How can a nanobody grip a surface where greasy side chains lie among charges, amides and exposed backbone, each needing a different kind of partner? That is the problem posed by this site on a bacterial abortive phage resistance protein.

Target sequence: MHYQQGGSQTGKRGYLERKVAIRDLKFERFLIVCEGEKTEPNYFKSFPIPEECLDIYGMGDNTLGIVRKALLLKQEGNYDQVWCVFDRDSFPAQKFNRAIELAGKNNINIAYSNEGFEIWYLLHFNFYDTAIPRREYKRMLSQLLDHRYQKNSETIYEELKSRQPDAIRNAKKLLTQYPSLHPVRDNPSTTVHLLVEQLNRFIVH

Starting nanobody: QLQLVESGGGLVQAGGSMRLSCAASRNFINFLMGWHRQAPGKQRELVAKILDDDALYADSVKGRFTISRDNTKNTVYLQMNSLKVEDTAVYYCAALVLPRLREYWGQGTQVTVSS

The predicted pose of the binder on its target:
Amino acid sequence: MHYQQGGSQTGKRGYLERKVAIRDLKFERFLIVCEGEKTEPNYFKSFPIPEECLDIYGMGDNTLGIVRKALLLKQEGNYDQVWCVFDRDSFPAQKFNRAIELAGKNNINIAYSNEGFEIWYLLHFNFYDTAIPRREYKRMLSQLLDHRYQKNSETIYEELKSRQPDAIRNAKKLLTQYPSLHPVRDNPSTTVHLLVEQLNRFIVH
Amino acid sequence: QLQLVESGGGLVQAGGSMRLSCAASRNFINFLMGWHRQAPGKQRELVAKILDDDALYADSVKGRFTISRDNTKNTVYLQMNSLKVEDTAVYYCAALVLPRLREYWGQGTQVTVSS
Repeated sequence: MHYQQGGSQTGKRGYLERKVAIRDLKFERFLIVCEGEKTEPNYFKSFPIPEECLDIYGMGDNTLGIVRKALLLKQEGNYDQVWCVFDRDSFPAQKFNRAIELAGKNNINIAYSNEGFEIWYLLHFNFYDTAIPRREYKRMLSQLLDHRYQKNSETIYEELKSRQPDAIRNAKKLLTQYPSLHPVRDNPSTTVHLLVEQLNRFIVH
Repeated sequence: QLQLVESGGGLVQAGGSMRLSCAASRNFINFLMGWHRQAPGKQRELVAKILDDDALYADSVKGRFTISRDNTKNTVYLQMNSLKVEDTAVYYCAALVLPRLREYWGQGTQVTVSS
């Protein structure tokens, strides 16, 4: 699995040859651009998918910047799916809405989390429908994992994977839990399960 | 592009029933589908929404309205029973298309409940 920072590229000849081989094996090539520098990239790079199929960038940038970076990388590469992974945090709703609009106009998929990505981890253990401040995530996860949760964990995928069907079900249920169609206001909520479902199609056993 | 076309609205007496339909121009497997309404002088409000088998209803319509879907016809229904004058509104079909979070809205259909 190949993790890239700063948009570096492989050579054109090697890239083209790998892409053809991947298509013959019925794999898709993913670009995943994450708001977080470590949490989200460490999780997604842990999926057992051929590394040439999975380009992951962790930005440490605001939501709109994530989408702009994804658009640039999409234009420079050749991807079957492009995903932005970002949080609905304390930033103004206008920036979040603009990021969604820009992504939608450019065929960029969104995996959002309200308030933060760790709600996806929490949903592996329980259904939560009451707002959870992001400052509570570490304590809650440490209790549920029975060890100290760290954002830079490289083992969290393996620890959670047996519960992933529960998380997917819980995330889907959350999307219908609220009276609005606007995920900006719905805490907790996440669409990370949609990206996880797409990646699961290409897991090597 | 997704197109949504509502039908089934009209005039009905209080206590009566009516069924609204929303035909989508393509399948909606990953769509959060919903019905909203807007009465004169009021803000648009959610009536019901559905994703897969899970549905949510506004408190004002629970027990009277049922949202359902037929994936083979790409159609969402709103069955409205025990109608009240307060249910008078333009009813809009809406979709949130996942994973791109794109919203689409129908043109609306008028429902008028007379006493």

Every structure here, and every gain, loss or tie in binding, is computed rather than measured. Residues are numbered sequentially along each chain, not by an antibody scheme. Each variant makes replacements in the template, the best binder so far, and is compared with it.

## Variant 1

Is the D54N, L101W variant a weaker or stronger partner for the target?

Prediction: Weaker, it appears. In the template, CDR2 residue D54 rests on target T176, and CDR3 residue L101 nestles against target I100, I110 and Y112. The variant finds no reliable pose, perhaps because tryptophan is too bulky for that hydrophobic patch.

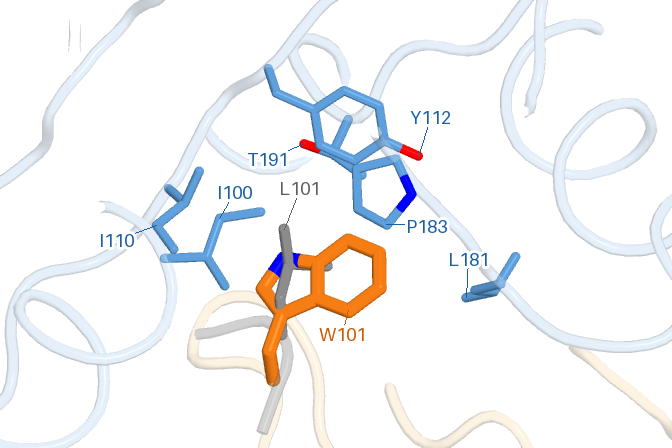
L101W beside target I100, I110 and Y112, with the old side chain gray, the new one orange and target residues blue. The close-ups each come from a single predicted structure, whose polar contacts are dashed; the description keeps to bonds found in a majority of the models.

## Variant 2

How would you describe the impact of D54N and A55T on binding?

Prediction: Positive, most likely, and both enter the template. N54 keeps target T176 and adds K173, while T55 grazes T176 where alanine had no steady contact. Either could help, and the result casts suspicion on tryptophan in the previous variant.

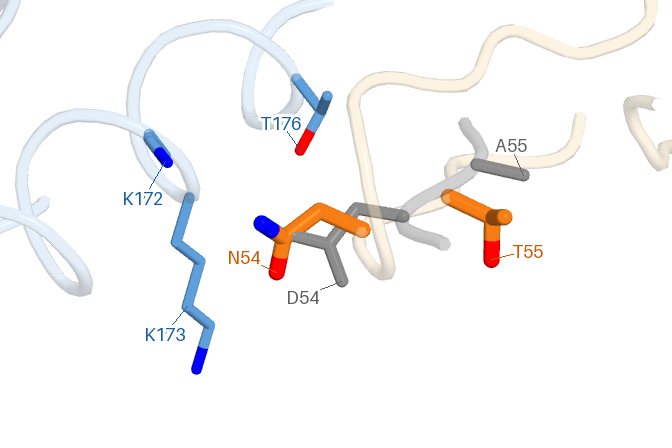
D54N and A55T near target K172, K173 and T176.

## Variant 3

What is the effect of N54D and L101V on binding?

Prediction: Negative. Both positions keep their target neighbors, so the contacts do not explain the loss. Shorter valine may fill the hydrophobic patch less well, or aspartate may cost more to strip of water.

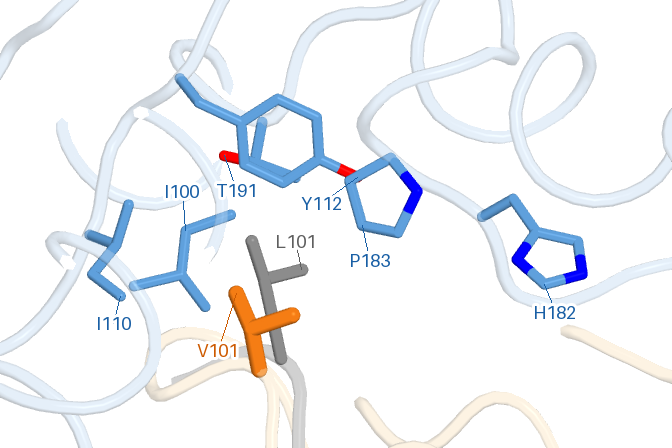
L101V beside target I100, I110 and Y112.

## Variant 4

Would you expect L98F and E103T to help this binder engage the target?

Prediction: No, they should hinder engagement. In CDR3, F98 keeps leucine's contact with target L194 and adds L175 and T191. Position 103 only brushes target L181 and H182, before and after. The cause is unclear, but more contact need not mean a better fit.

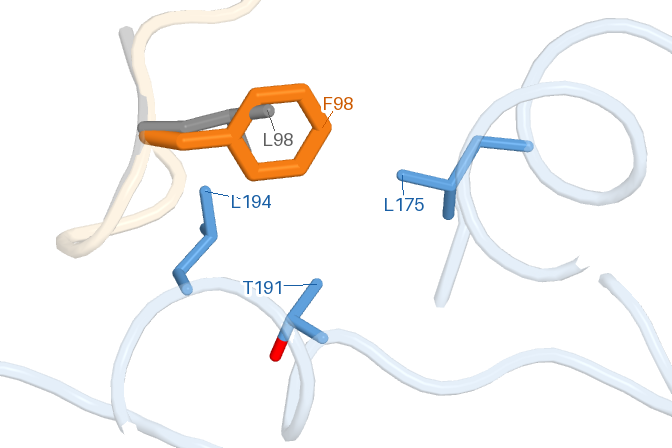
L98F among target L175, T191 and L194.

## Variant 5

Verdict on L32E and P99A?

Prediction: Beneficial, and both are carried forward. CDR1 position 32 still skims target L175 and T176 but leaves L181. Like proline, A99 lies against target W83 and N109 and forms a backbone-to-backbone hydrogen bond with strand residue I110.

Elsewhere, binder K49 gains a hydrogen bond to the target's T176 backbone, and K49 and L56 settle on target P179. Binder L51 and L98 release target L175 and L194, respectively. The benefit may come from this reseating.

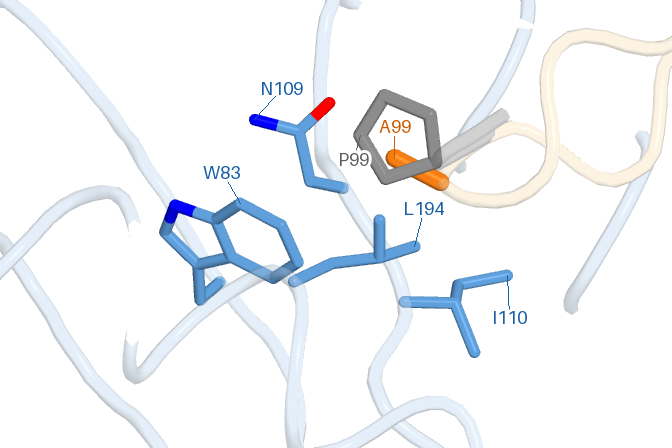
P99A beside target W83, N109 and I110.

## Variant 6

Do L56W and A99M make a weaker or stronger partner?

Prediction: Much weaker, it appears. Position 56 stays on target P179, and M99 adds target L194 to alanine's contacts. However, binder K49 loses its bond to target T176, and binder R100 its packing against target N109. The added bulk may displace these neighbors.

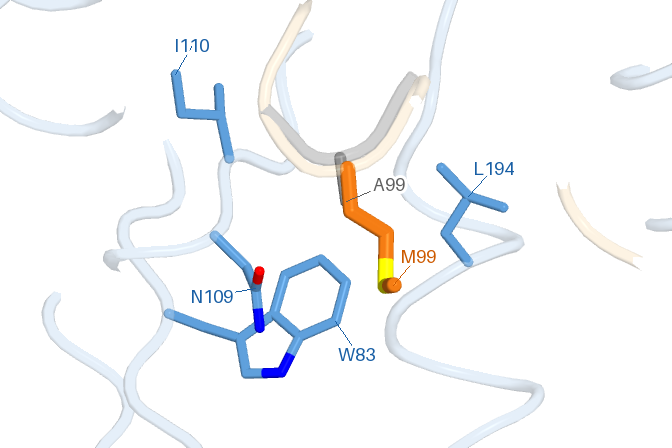
A99M beside target W83, N109, I110 and L194.

## Variant 7

How would you describe the impact of L96S and R100L?

Prediction: Strongly negative, most likely. Small, polar serine gives up L96's hydrophobic contact with target L181. L100 stays against target N107 and N109 but lacks arginine's hydrogen bonds to them. Either loss could matter, despite a new bond from binder R102 to the target's G104 backbone.

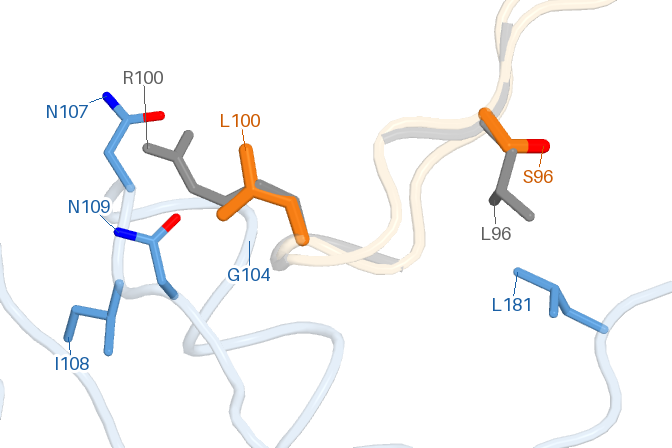
R100L and L96S with target N107, N109 and L181.

## Variant 8

In brief, what do D52E and L96D do to binding?

Prediction: The effect is sharply negative. E52 preserves aspartate's salt bridge to target K172 but approaches the like charge of target E197. D96 loses target L181, a second hint that this CDR3 position needs a nonpolar side chain.

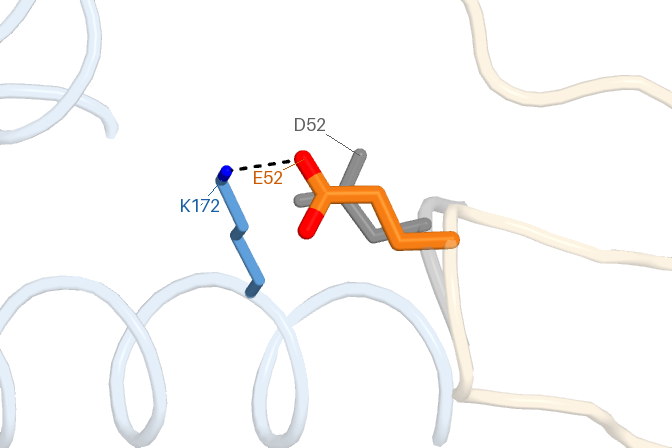
D52E beside target K172.

## Variant 9

Would you expect N54D and L101S to help engagement?

Prediction: No, they should hinder it severely. Template N54 meets target K173 and T176, and L101 meets target I100, I110, Y112 and L181, but the variant has no dependable pose. N54D did less harm alongside valine, in an earlier template, suggesting that position 101 needs hydrophobic bulk.

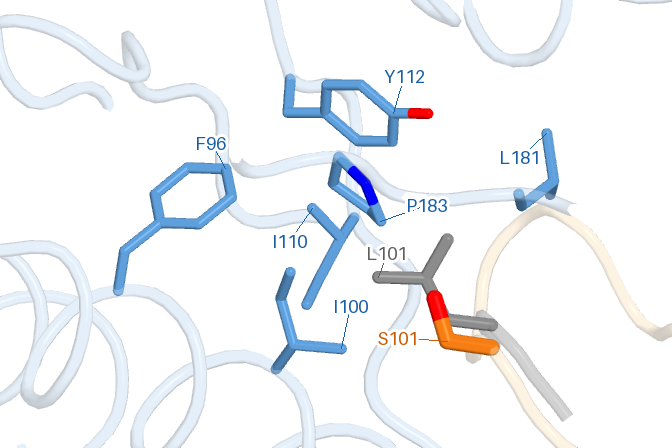
L101S beside target I100, I110, Y112 and L181.

## Variant 10

Verdict on L51K and L96F?

Prediction: Highly detrimental. L51 leans on target K172, whereas lysine, possibly repelled, merely grazes target T176. F96 retains target L181, though its ring may crowd the loop, and binder R100 stops packing against target N109.

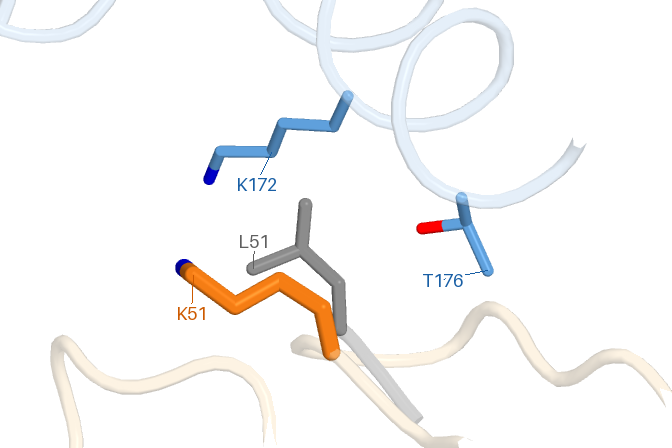
L51K near target K172 and T176.

## Variant 11

Is the R100I, E103T variant a weaker or stronger partner?

Prediction: Stronger, it appears, and it becomes the template. Arginine's hydrogen bonds to target N107 and N109 give way to isoleucine's faint contacts with target G104, I108 and N109. Position 103 has no steady partner either way. The contacts leave the gain unexplained, but those bonds seem dispensable, pointing toward L96S as the trouble in variant 7.

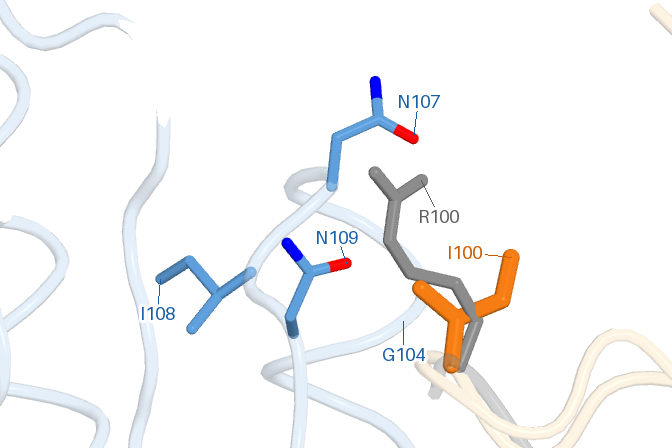
R100I near target G104, N107, I108 and N109.

## Variant 12

How would you describe the impact of K49Y and N54R?

Prediction: Very negative, most likely. In the template's CDR2, K49 donates hydrogen bonds to the target backbone at T176 and Y178, and N54 adjoins target K173. No credible pose emerges for the variant. Tyrosine probably cannot reproduce lysine's bonds, and arginine puts positive charge near a target lysine.

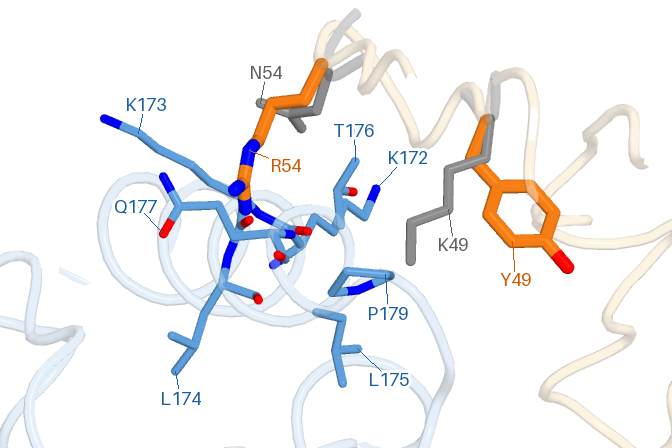
K49Y and N54R laid onto the template's pose, near target K173, T176 and P179.

## Variant 13

What is the effect of L98F and R102K?

Prediction: Neutral, so the template stands. F98 adds target L181 and T191 to leucine's contact with L175, while K102 loses arginine's glancing contacts with target E101, G104 and K105. Both positions may be tolerant, or the effects may cancel.

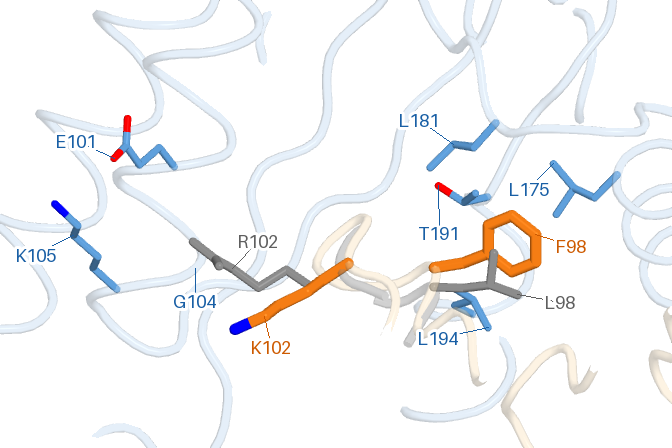
L98F and R102K with target E101, K105, L175, L181 and T191.

## Variant 14

Would you expect K49L and L101M to help the binder engage?

Prediction: No, they should hinder it greatly. The variant cannot be placed with confidence. Leucine's side chain cannot supply K49's hydrogen bonds, and flexible methionine may fit target I100, I110, Y112 and P183 less neatly than L101 does.

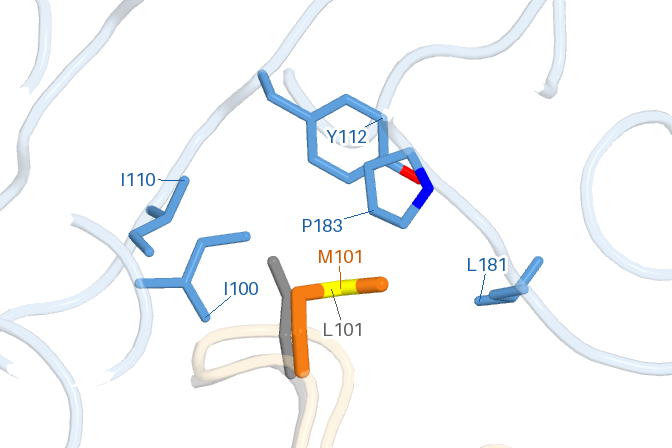
L101M beside target I100, I110, Y112 and P183.

## Variant 15

Verdict on D52A and A99S?

Prediction: Neutral, and neither is kept. A52 forfeits the salt bridge to target K172. S99 keeps the backbone bond to target I110, adding contact with W83 and a hydrogen bond to N109. Either the bridge is worth little or serine compensates.

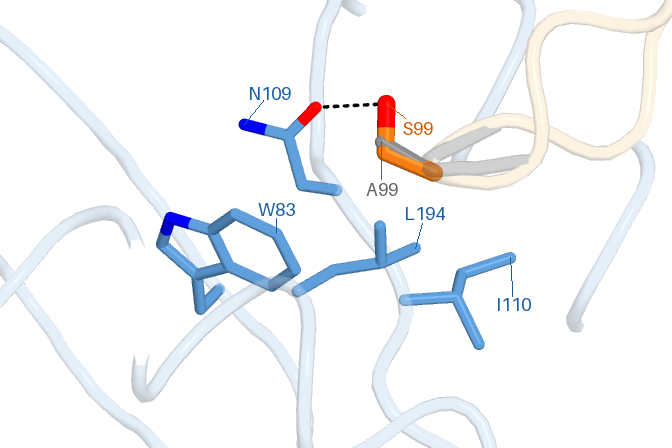
A99S beside target W83, N109 and I110.

## Variant 16

Do N30S and N54V make a weaker or stronger partner?

Prediction: Far weaker, it appears. CDR1 position 30 shifts its light touch from target Q198 to L194. V54 keeps target T176 but loses K173, and binder L56 slides from target P179 to T176. Branched, nonpolar valine may unsettle CDR2, though its effect is not isolated.

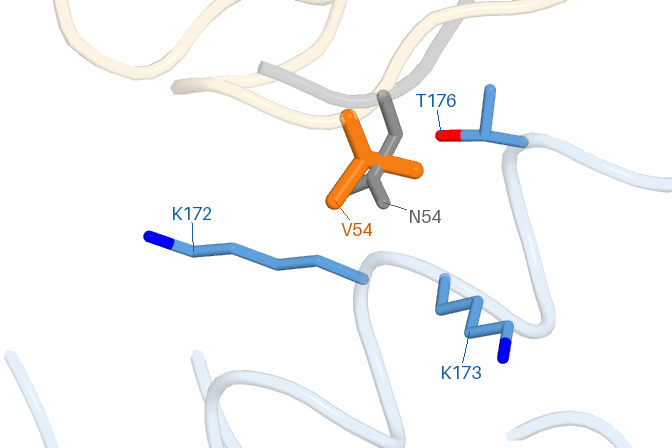
N54V near target K172, K173 and T176.

## What the target wants

The best design is variant 11, predicted to bind far better than the start. It carries L32E, D54N, A55T, P99A, R100I and E103T.

Final sequence: QLQLVESGGGLVQAGGSMRLSCAASRNFINFEMGWHRQAPGKQRELVAKILDDNTLYADSVKGRFTISRDNTKNTVYLQMNSLKVEDTAVYYCAALVLAILRTYWGQGTQVTVSS

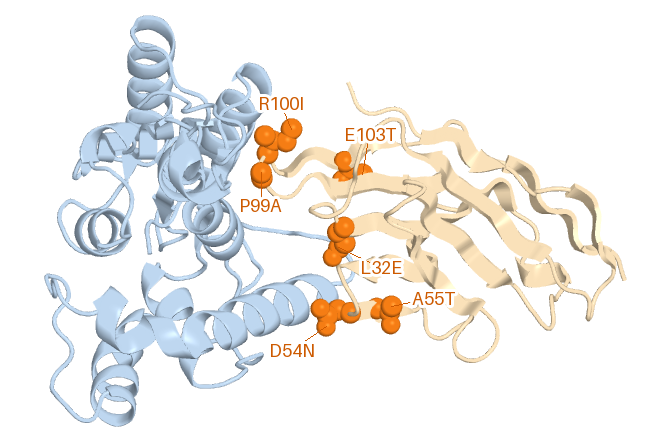
The final complex, with the target pale blue, the binder pale orange and side chains that differ from the start as orange spheres.

In CDR3, the predictions favor medium-sized aliphatic side chains: L101 against target I100, I110, Y112 and P183, L96 on target L181, and L98 on target L175. They also favor a small residue at position 99, whose backbone pairs with target I110.

In CDR2, they favor K49 bonding to the target backbone at T176 and Y178, L51 against target K172, a neutral amide at 54 beside target K173 and T176, and L56 joining framework L46 on target P179. Binder D52's salt bridge may be negotiable.

Because replacements come in pairs, individual preferences are inferred. Still, the predictions argue against replacing K49 or L101, putting polar residues at 96, adding positive charge at 51 or 54, or enlarging 56 and 99 together.